ComN, a post-transcriptional regulator from Bacillaceae, poses a problem of mixed chemistry. The site joins a helical surface, where nonpolar side chains lie among polar ones, to loops bearing backbone groups and charges of both signs. A binder must cover the greasy parts while compensating any polar groups it takes out of water.

The target sequence is: MNSQLISEWKPQLGRVIDSKVNELIYLGYNEATSERVWQCLLKKVWKKDGAMPLHQIVEDILHLKPHIFMSYMTQLAYQSDDLEGAIAGVLSD

The starting binder, an antibody Fv, is: VH: QVQLQQPGAELVKPGASVRLSCKASGYTFTGFEIYWVRQRPGQGLQSIGGILIQFGVPNFNERFKTKATLTVDKSSSIAYLQLNSLTSEDSAVYYCTRGDHNEPPFALKYWGQGTLVTVSA VL: DIQMTQTTSSLSASLGDRVTISCRASQDISNYLNWYQQKPDGTVKLLIYYTKNLHSGVSSRFSGSGSGTDYSLTIKNLEQEDIATYFCQQSLARLFTFGGGTKLEIK

Predicted structure:
């Protein structure tokens, strides 16, 4: 059985994720971090934590396109604007 | 709808600085990037750089890193391009533009009308 | 930087013609190639994105093709309103770059 939940594979994917981060940074997408790439894949590519074989997960990581990553970043920026307002209200003491 | 408003022209003296504005409307300003593009007379389009508004970190064309500064005023929805130490070589039209990250690839769908900067003694 | 080359700077054609404008990248850009039209008044608009996708509201007389480093824009049934300069642009790298432009004139 080669399939496990995507989240269960994550500890084995560090080098692959780092390779994608380095590629994105090389192309000028300096917002890339391992956590942002991982969350981008979860939110934009996989959509849920399903069972998948390792080779498919590695393929999906390596094929993550810069515009998909930046679509996630603009979505995150929009949500972060709402969160910053809420945090500022809580922390203003 | 989405609009990027720029002043039509700026006349400046050599050695001075100028700050060009790009007023955005019709969308959530902080959720997108603004890019700046230069076109010198009779020449093609040249990327200056861009800035993802929410995070404020610019990405510059290397040849403009000392010539230009990109800033934003989030509350007024205005992006700024400041040009320093102007010479006649900086005389050009300067466009601001915005891409749409939800359509692959980064396509520059919205353009300002451009600001003509003239540097003359 | 990824350099974009349009070797033809000016192209002259007749109404009703089919014209093709070429664009070459200094490296494989994986179909991250867009086309823009700049009218004589300076107005710039998107025509084609991701090599071959027609932007909303753009005439089907325009089409794009290519892969790797070599791309082209084709205009069929040339009309007077097509008098413009056409630019390719790579969007693989965050710092995108434009070709030098191809000015289309009607003879």

None of these binders has been made or assayed, so all structures and outcomes are predictions. Numbering runs sequentially along each chain instead of following an antibody scheme. Binder residues are labelled heavy-chain or light-chain, and residues without a chain label belong to ComN.

## Candidate 1

The first candidate combines heavy-chain H101Y with light-chain Y32P/Y50L/A93G. In the starting design, heavy-chain His101 in CDR-H3 rests against ComN's Met70 and Ser71, while light-chain Tyr32 in CDR-L1 covers Pro66 and hydrogen-bonds to His67. The other two positions only graze the target.

It ranks lower than the start. The new tyrosine reaches Thr74 and gains a backbone hydrogen bond with His67, but the proline and leucine hold no lasting contact. Losing the CDR-L1 ring may outweigh the gains in CDR-H3.

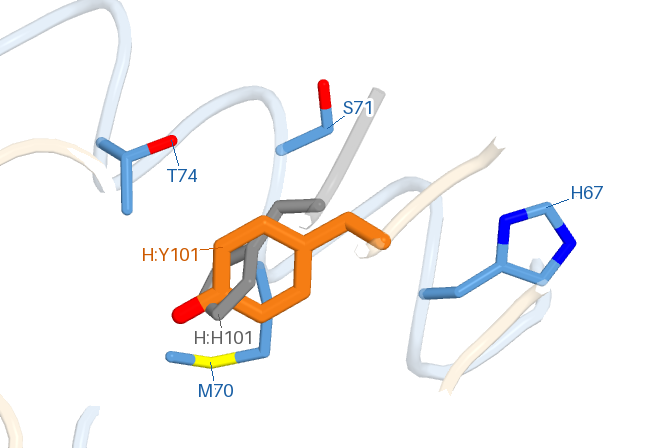
Heavy-chain H101Y, with the old side chain gray, the new one orange, and the target's His67, Met70, Ser71 and Thr74 blue. Here and below, any dashes link polar atoms that lie close in one sampled model; some don't hold up in repeat predictions, and the text doesn't count them.

## Candidate 2

Next come heavy-chain P104I and light-chain S91A/R94Q. The proline has no stable partner, and the serine brushes Tyr29. Light-chain Arg94, in CDR-L3, lies along Gly28 and Tyr29, hydrogen-bonds to the backbone of Leu27 and Gly28, and forms a salt bridge with Glu31.

This candidate also ranks below the start. Glutamine keeps the packing and the main-chain bond to Leu27 but loses the Gly28 bond and the salt bridge. A neutral amide is probably a poor substitute for a positive charge beside Glu31.

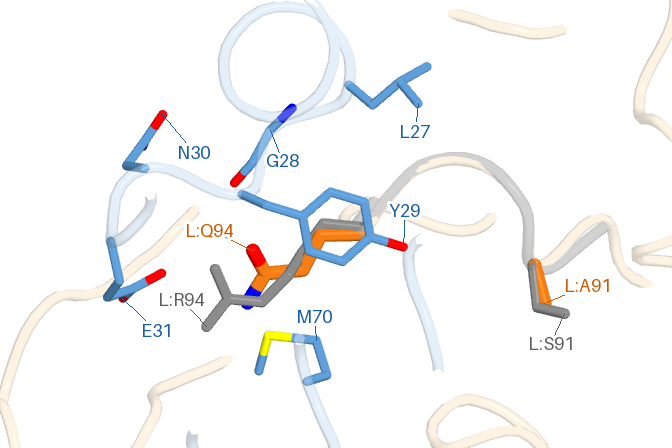
Light-chain S91A/R94Q beside the target's Leu27 to Glu31 and Met70.

## Candidate 3

Heavy-chain F55S is paired with light-chain Y32P/S91L. The phenylalanine, in CDR-H2, sits against Met73 and Ala77, the tyrosine holds Pro66 and His67, and the serine lies at the edge of Tyr29.

The result ranks far lower. No reliable binding arrangement emerges, so its contacts cannot be read. Removing aromatic rings from two separate patches plausibly leaves too little to position the antibody.

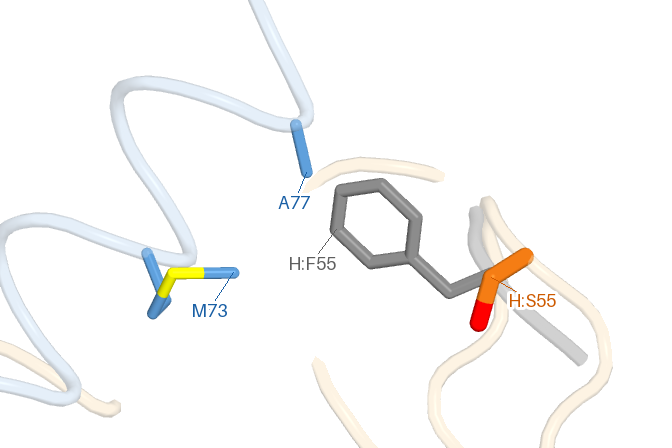
Heavy-chain F55S near the target's Met73 and Ala77, with the variant laid onto the earlier design's pose.

## Candidate 4

The mutations here are heavy-chain N102G/F106M and light-chain S30D. In CDR-H3, the asparagine hydrogen-bonds to Ser71 and the phenylalanine contacts Tyr29, His67 and Met70. The CDR-L1 serine has no regular partner.

This design ranks higher and becomes the running best, carrying all three mutations forward. The aspartate forms a salt bridge with Lys65, the methionine stays against Tyr29 and His67, and the glycine gives up the Ser71 bond. The new charge pair is an attractive explanation, although a more flexible CDR-H3 could also contribute.

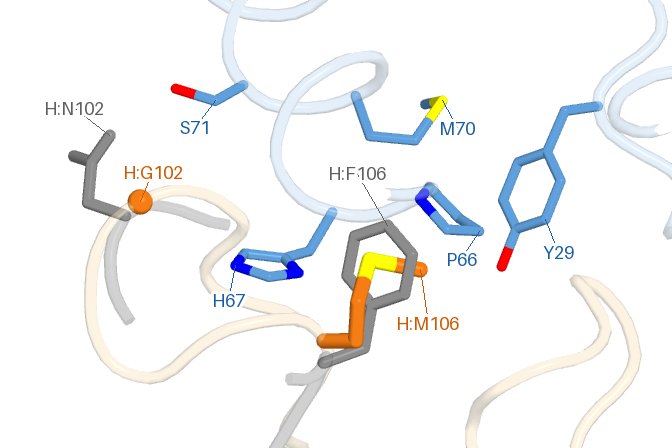
Heavy-chain N102G/F106M with the target's Tyr29, Pro66, His67, Met70 and Ser71.

## Candidate 5

Heavy-chain F55L/V57I/H101V alters two loops. In the running best, the phenylalanine spans Met73, Leu76 and Ala77, the histidine leans on Met70, and the valine has no consistent contact.

The combination ranks lower. Neither leucine nor isoleucine engages the target, and the new valine meets Ser71 and Thr74. Leucine is hydrophobic too, but it seems to lack the reach and broad face that let phenylalanine cover this patch.

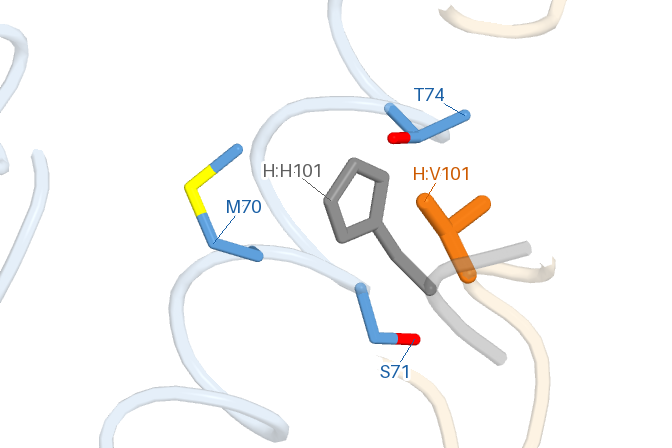
Heavy-chain H101V beside the target's Met70, Ser71 and Thr74.

## Candidate 6

This candidate carries heavy-chain L52N/P105E and light-chain Y32W. The leucine skims Glu31, Met70 and Met73, the proline rests on His67, and the tyrosine contacts Pro66 and His67.

It ranks below the running best. Tryptophan still lies against His67 but loses the hydrogen bond and the Pro66 contact, which suggests that an aromatic ring alone is not enough. The glutamate finds no partner and the asparagine only brushes Met70, so either may share the cost.

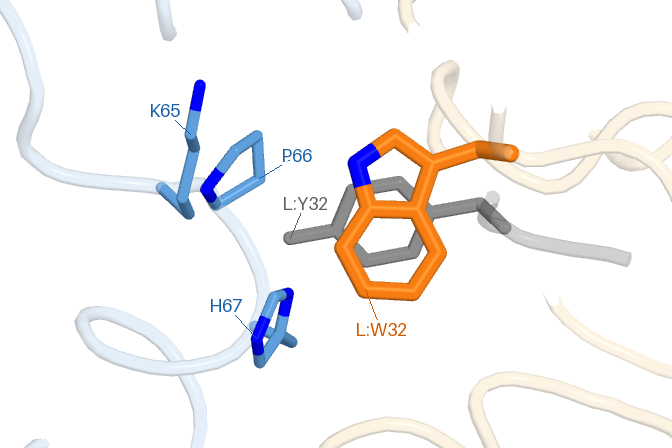
Light-chain Y32W with the target's Lys65, Pro66 and His67.

## Candidate 7

Heavy-chain T28W/E33F and light-chain A93L enlarge three side chains. In CDR-H1, the threonine touches Tyr78 and the glutamate just reaches Met70. The alanine sits lightly against Leu27 and Tyr29.

These changes rank far lower. The leucine settles against Leu27, but neither new aromatic residue keeps hold of ComN. The lost Tyr78 contact may matter, as may disturbance of CDR-H1, though the contacts alone do not explain so large a drop.

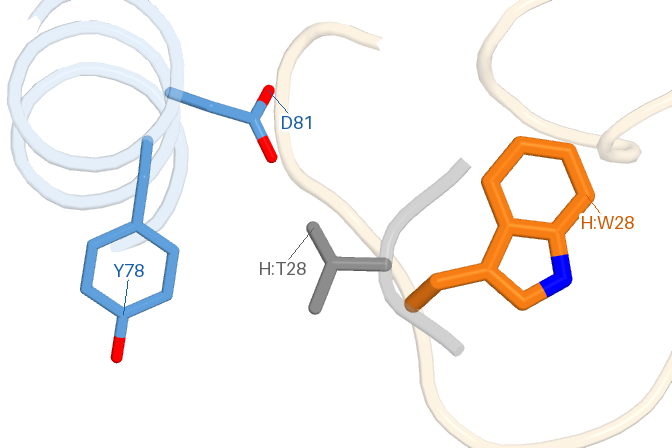
Heavy-chain T28W near the target's Tyr78 and Asp81.

## Candidate 8

Heavy-chain T28R/E33N/N59G comes with light-chain Y50L. The threonine's contact with Tyr78 is the only firm one. The glutamate grazes Met70, the asparagine Gly28 and Asn30, and the tyrosine Lys65 and His67.

Again the candidate ranks far below the running best. Arginine keeps Tyr78 and hydrogen-bonds to its backbone, but heavy-chain Phe55 loses Ala77, and heavy-chain His101 trades Met70 for Tyr78. The added bond appears not to compensate for rearranged packing along the helix.

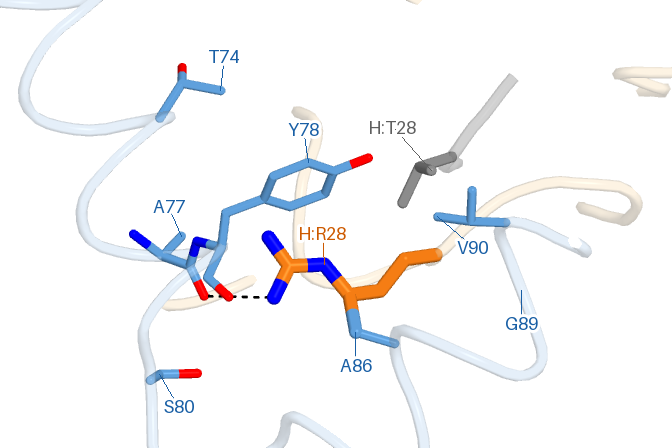
Heavy-chain T28R among target residues including Thr74, Ala77 and Tyr78.

## Candidate 9

Heavy-chain F32Y, at a position without stable target contact, joins light-chain D30N/Y32D. The latter pair replaces the aspartate that bridges to Lys65 and the tyrosine over Pro66 and His67.

The design ranks lower. Asparagine only brushes Lys65, and the new aspartate scarcely reaches His67. CDR-H3 prolines pick up contacts on the helix, but these probably cannot make up for losing both the salt bridge and the ring.

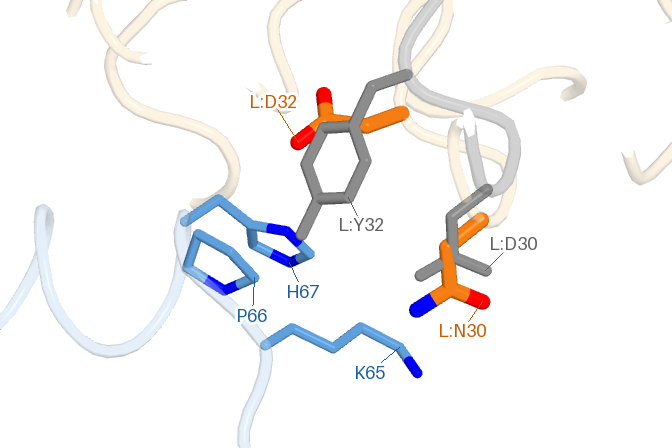
Light-chain D30N/Y32D facing the target's Lys65, Pro66 and His67.

## Candidate 10

Here heavy-chain L52F accompanies light-chain S91T/R94T. The leucine and serine make only glancing contacts, whereas the arginine follows the target loop and pairs with Glu31.

It ranks far lower, despite several new contacts. Phenylalanine meets Glu31, Met70 and Met73, and light-chain Thr91 gains a backbone hydrogen bond with Tyr29. Light-chain Thr94 keeps the Leu27 bond but cannot form the salt bridge. Glu31 thus loses its countercharge and acquires a nonpolar neighbour, a likely penalty for a group that needs water or a polar partner.

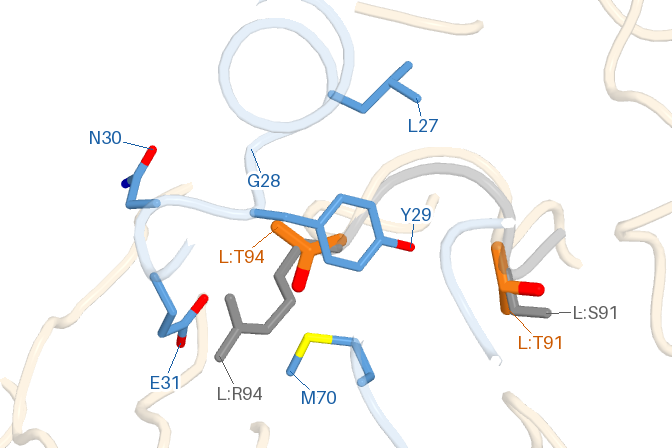
Light-chain S91T/R94T alongside the target's Leu27 to Glu31 and Met70.

## Candidate 11

Heavy-chain Q54A/F55Y/M106D is combined with light-chain R94T. The glutamine touches Ala77, the phenylalanine covers Met73, Leu76 and Ala77, the methionine meets Tyr29 and His67, and the arginine pairs with Glu31.

This set ranks far lower as well. Tyrosine hydrogen-bonds to the Met73 backbone but lets go of Leu76 and Ala77, and alanine only skims Ala77. Aspartate loses the methionine's contacts. Threonine keeps backbone bonds to Leu27 and Gly28 without the salt bridge. Lost nonpolar packing and lost charge pairing probably add together.

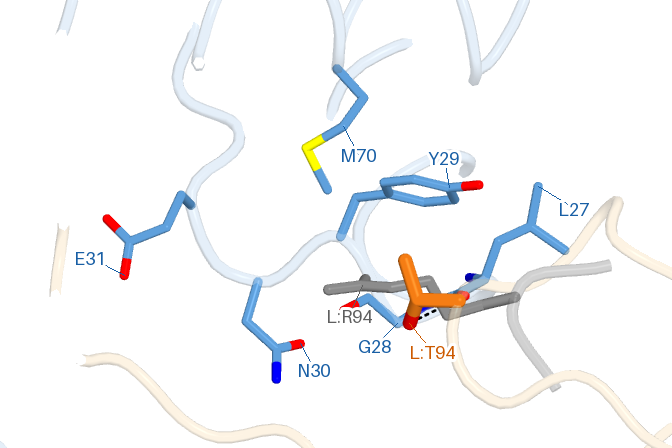
Light-chain R94T with the target's Leu27 to Glu31 and Met70.

## Candidate 12

The mutations are heavy-chain G31L/E33R and light-chain Y50F/L92M. The first three positions touch ComN only lightly. Light-chain Leu92 rests against Leu27 and makes a backbone hydrogen bond with Tyr29.

The candidate ranks far lower, and the antibody shifts on the target. Methionine preserves the old leucine's contacts, and the new leucine and arginine reach Tyr78 and Met70, respectively. However, heavy-chain Thr28 loses Tyr78 and heavy-chain Phe55 loses Met73. Added bulk in CDR-H1 may push the heavy chain out of place.

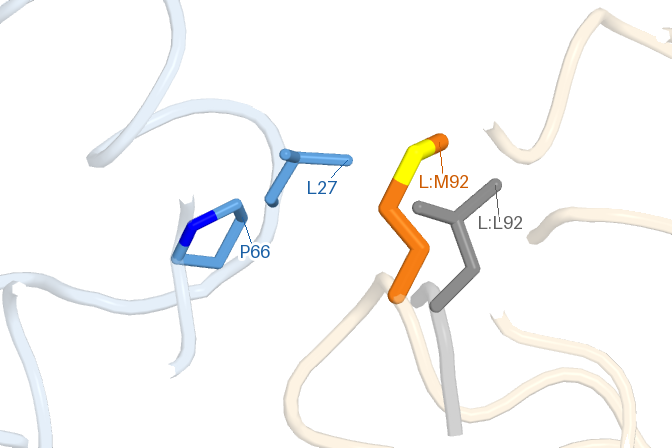
Light-chain L92M near the target's Leu27 and Pro66.

## Candidate 13

Heavy-chain Q54G/H101V/P105G arrives with light-chain L95R. The three heavy-chain residues contact Ala77, Met70 and His67, respectively, while the leucine has no lasting partner.

This design ranks higher, and all four mutations pass into the running best. Valine keeps Met70, while the glycines and arginine make little or no contact. The gains appear elsewhere: heavy-chain Pro104 meets His67, heavy-chain Met106 reaches Pro66, and light-chain Ser91 forms a backbone hydrogen bond with Tyr29. Smaller residues may let the loops settle closer, but no single mutation can be credited.

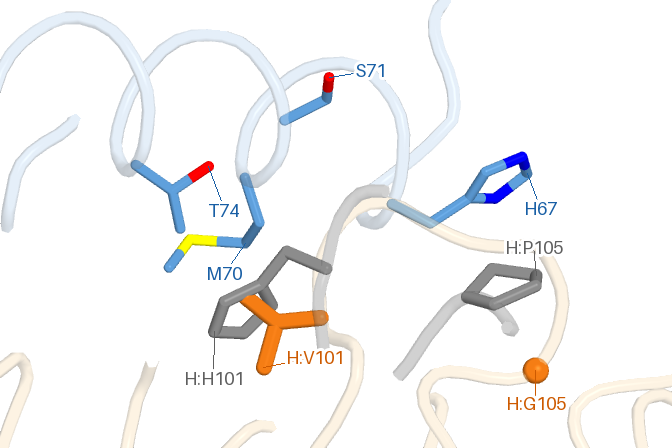
Heavy-chain H101V/P105G beside the target's His67, Met70, Ser71 and Thr74.

## Candidate 14

Heavy-chain F55Y/G102R/P104M is tried with light-chain Y32S. The phenylalanine covers Met73, Leu76 and Ala77, the glycine skims the helix, and the proline shares His67 with the light-chain tyrosine.

It ranks lower than the new running best. Arginine reaches Ser71 and methionine retains His67, but the serine holds nothing and heavy-chain Tyr55 keeps only Ala77. The backbone bond from light-chain Ser91 also disappears. Weaker coverage at both aromatic positions is the likeliest cause.

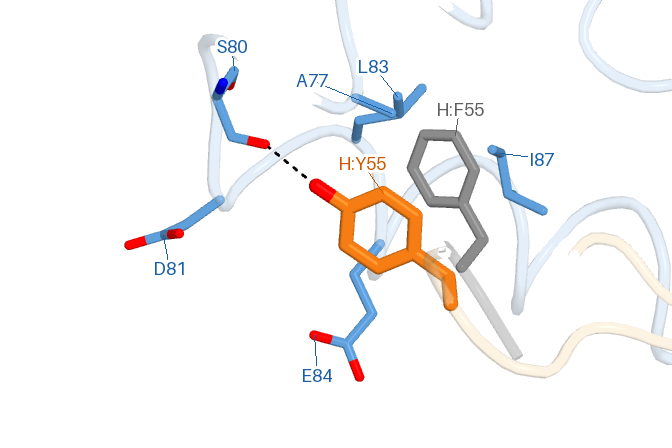
Heavy-chain F55Y near the target's Ala77, Ser80, Asp81 and Glu84, with the old binder laid onto the new pose.

## Candidate 15

Heavy-chain T30I/G102W/E103D is paired with light-chain Y32K. The threonine contacts Asp81, the glycine and glutamate graze the helix around His67, and the tyrosine holds Pro66 and His67.

The result ranks far lower. Isoleucine meets Tyr78 instead of Asp81, and the other new side chains make only marginal contact. Light-chain Ser91 again loses its bond with Tyr29. Removing the tyrosine probably hurts, and lysine may also be unwelcome near the target's Lys65.

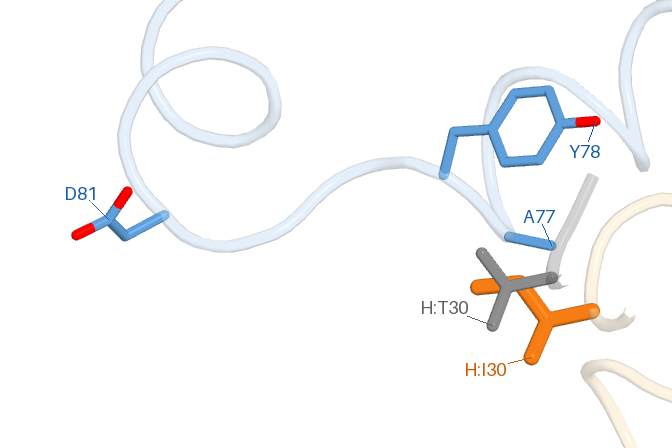
Heavy-chain T30I with the target's Ala77, Tyr78 and Asp81.

## The resulting design

Candidate 13 is the overall best and ranks far higher than the start, with a confidently predicted interface. It carries heavy-chain Q54G/H101V/N102G/P105G/F106M and light-chain S30D/L95R.

Its sequence is: VH: QVQLQQPGAELVKPGASVRLSCKASGYTFTGFEIYWVRQRPGQGLQSIGGILIGFGVPNFNERFKTKATLTVDKSSSIAYLQLNSLTSEDSAVYYCTRGDVGEPGMALKYWGQGTLVTVSA VL: DIQMTQTTSSLSASLGDRVTISCRASQDIDNYLNWYQQKPDGTVKLLIYYTKNLHSGVSSRFSGSGSGTDYSLTIKNLEQEDIATYFCQQSLARRFTFGGGTKLEIK

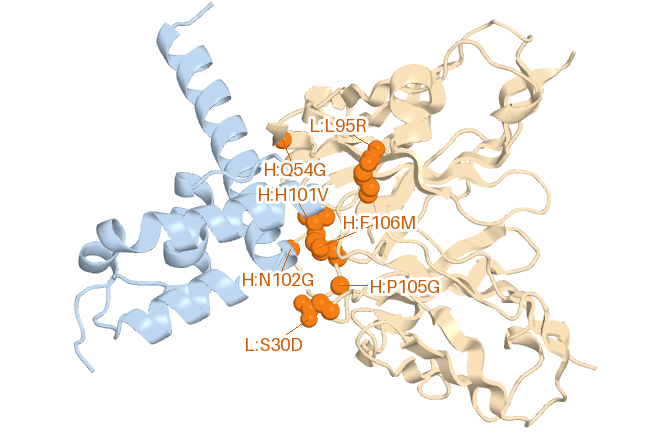
The final complex, with ComN pale blue, the binder pale orange, and side chains that differ from the start as orange spheres.

## What ComN asks of a binder

Because mutations always come in groups, preferences at single positions are inferences. On the light chain, the predictions favor opposite charges across from the target's own: light-chain Arg94 for Glu31 and light-chain Asp30 for Lys65. Light-chain Tyr32 supplies both a ring and a hydrogen bond at Pro66 and His67, and every candidate replacing it ranks lower. Light-chain Ser91 and light-chain Leu92 add backbone bonds with Tyr29, and the leucine also covers Leu27.

Along the helix, the predictions favor nonpolar packing. Heavy-chain Phe55 spans Met73, Leu76 and Ala77, and candidates with serine, leucine or tyrosine there all rank lower. Heavy-chain Val101, heavy-chain Pro104 and heavy-chain Met106 cover the area around His67 and Met70, with glycines nearby in the loop. Small threonines at heavy-chain positions 28 and 30 meet Tyr78 and Asp81.

The predictions argue against removing either key aromatic ring, neutralizing the salt bridges, charging heavy-chain position 106 or crowding CDR-H1. They also suggest leaving heavy-chain Glu33 alone, since every candidate changing it ranks far lower, although its faint target contact does not explain why.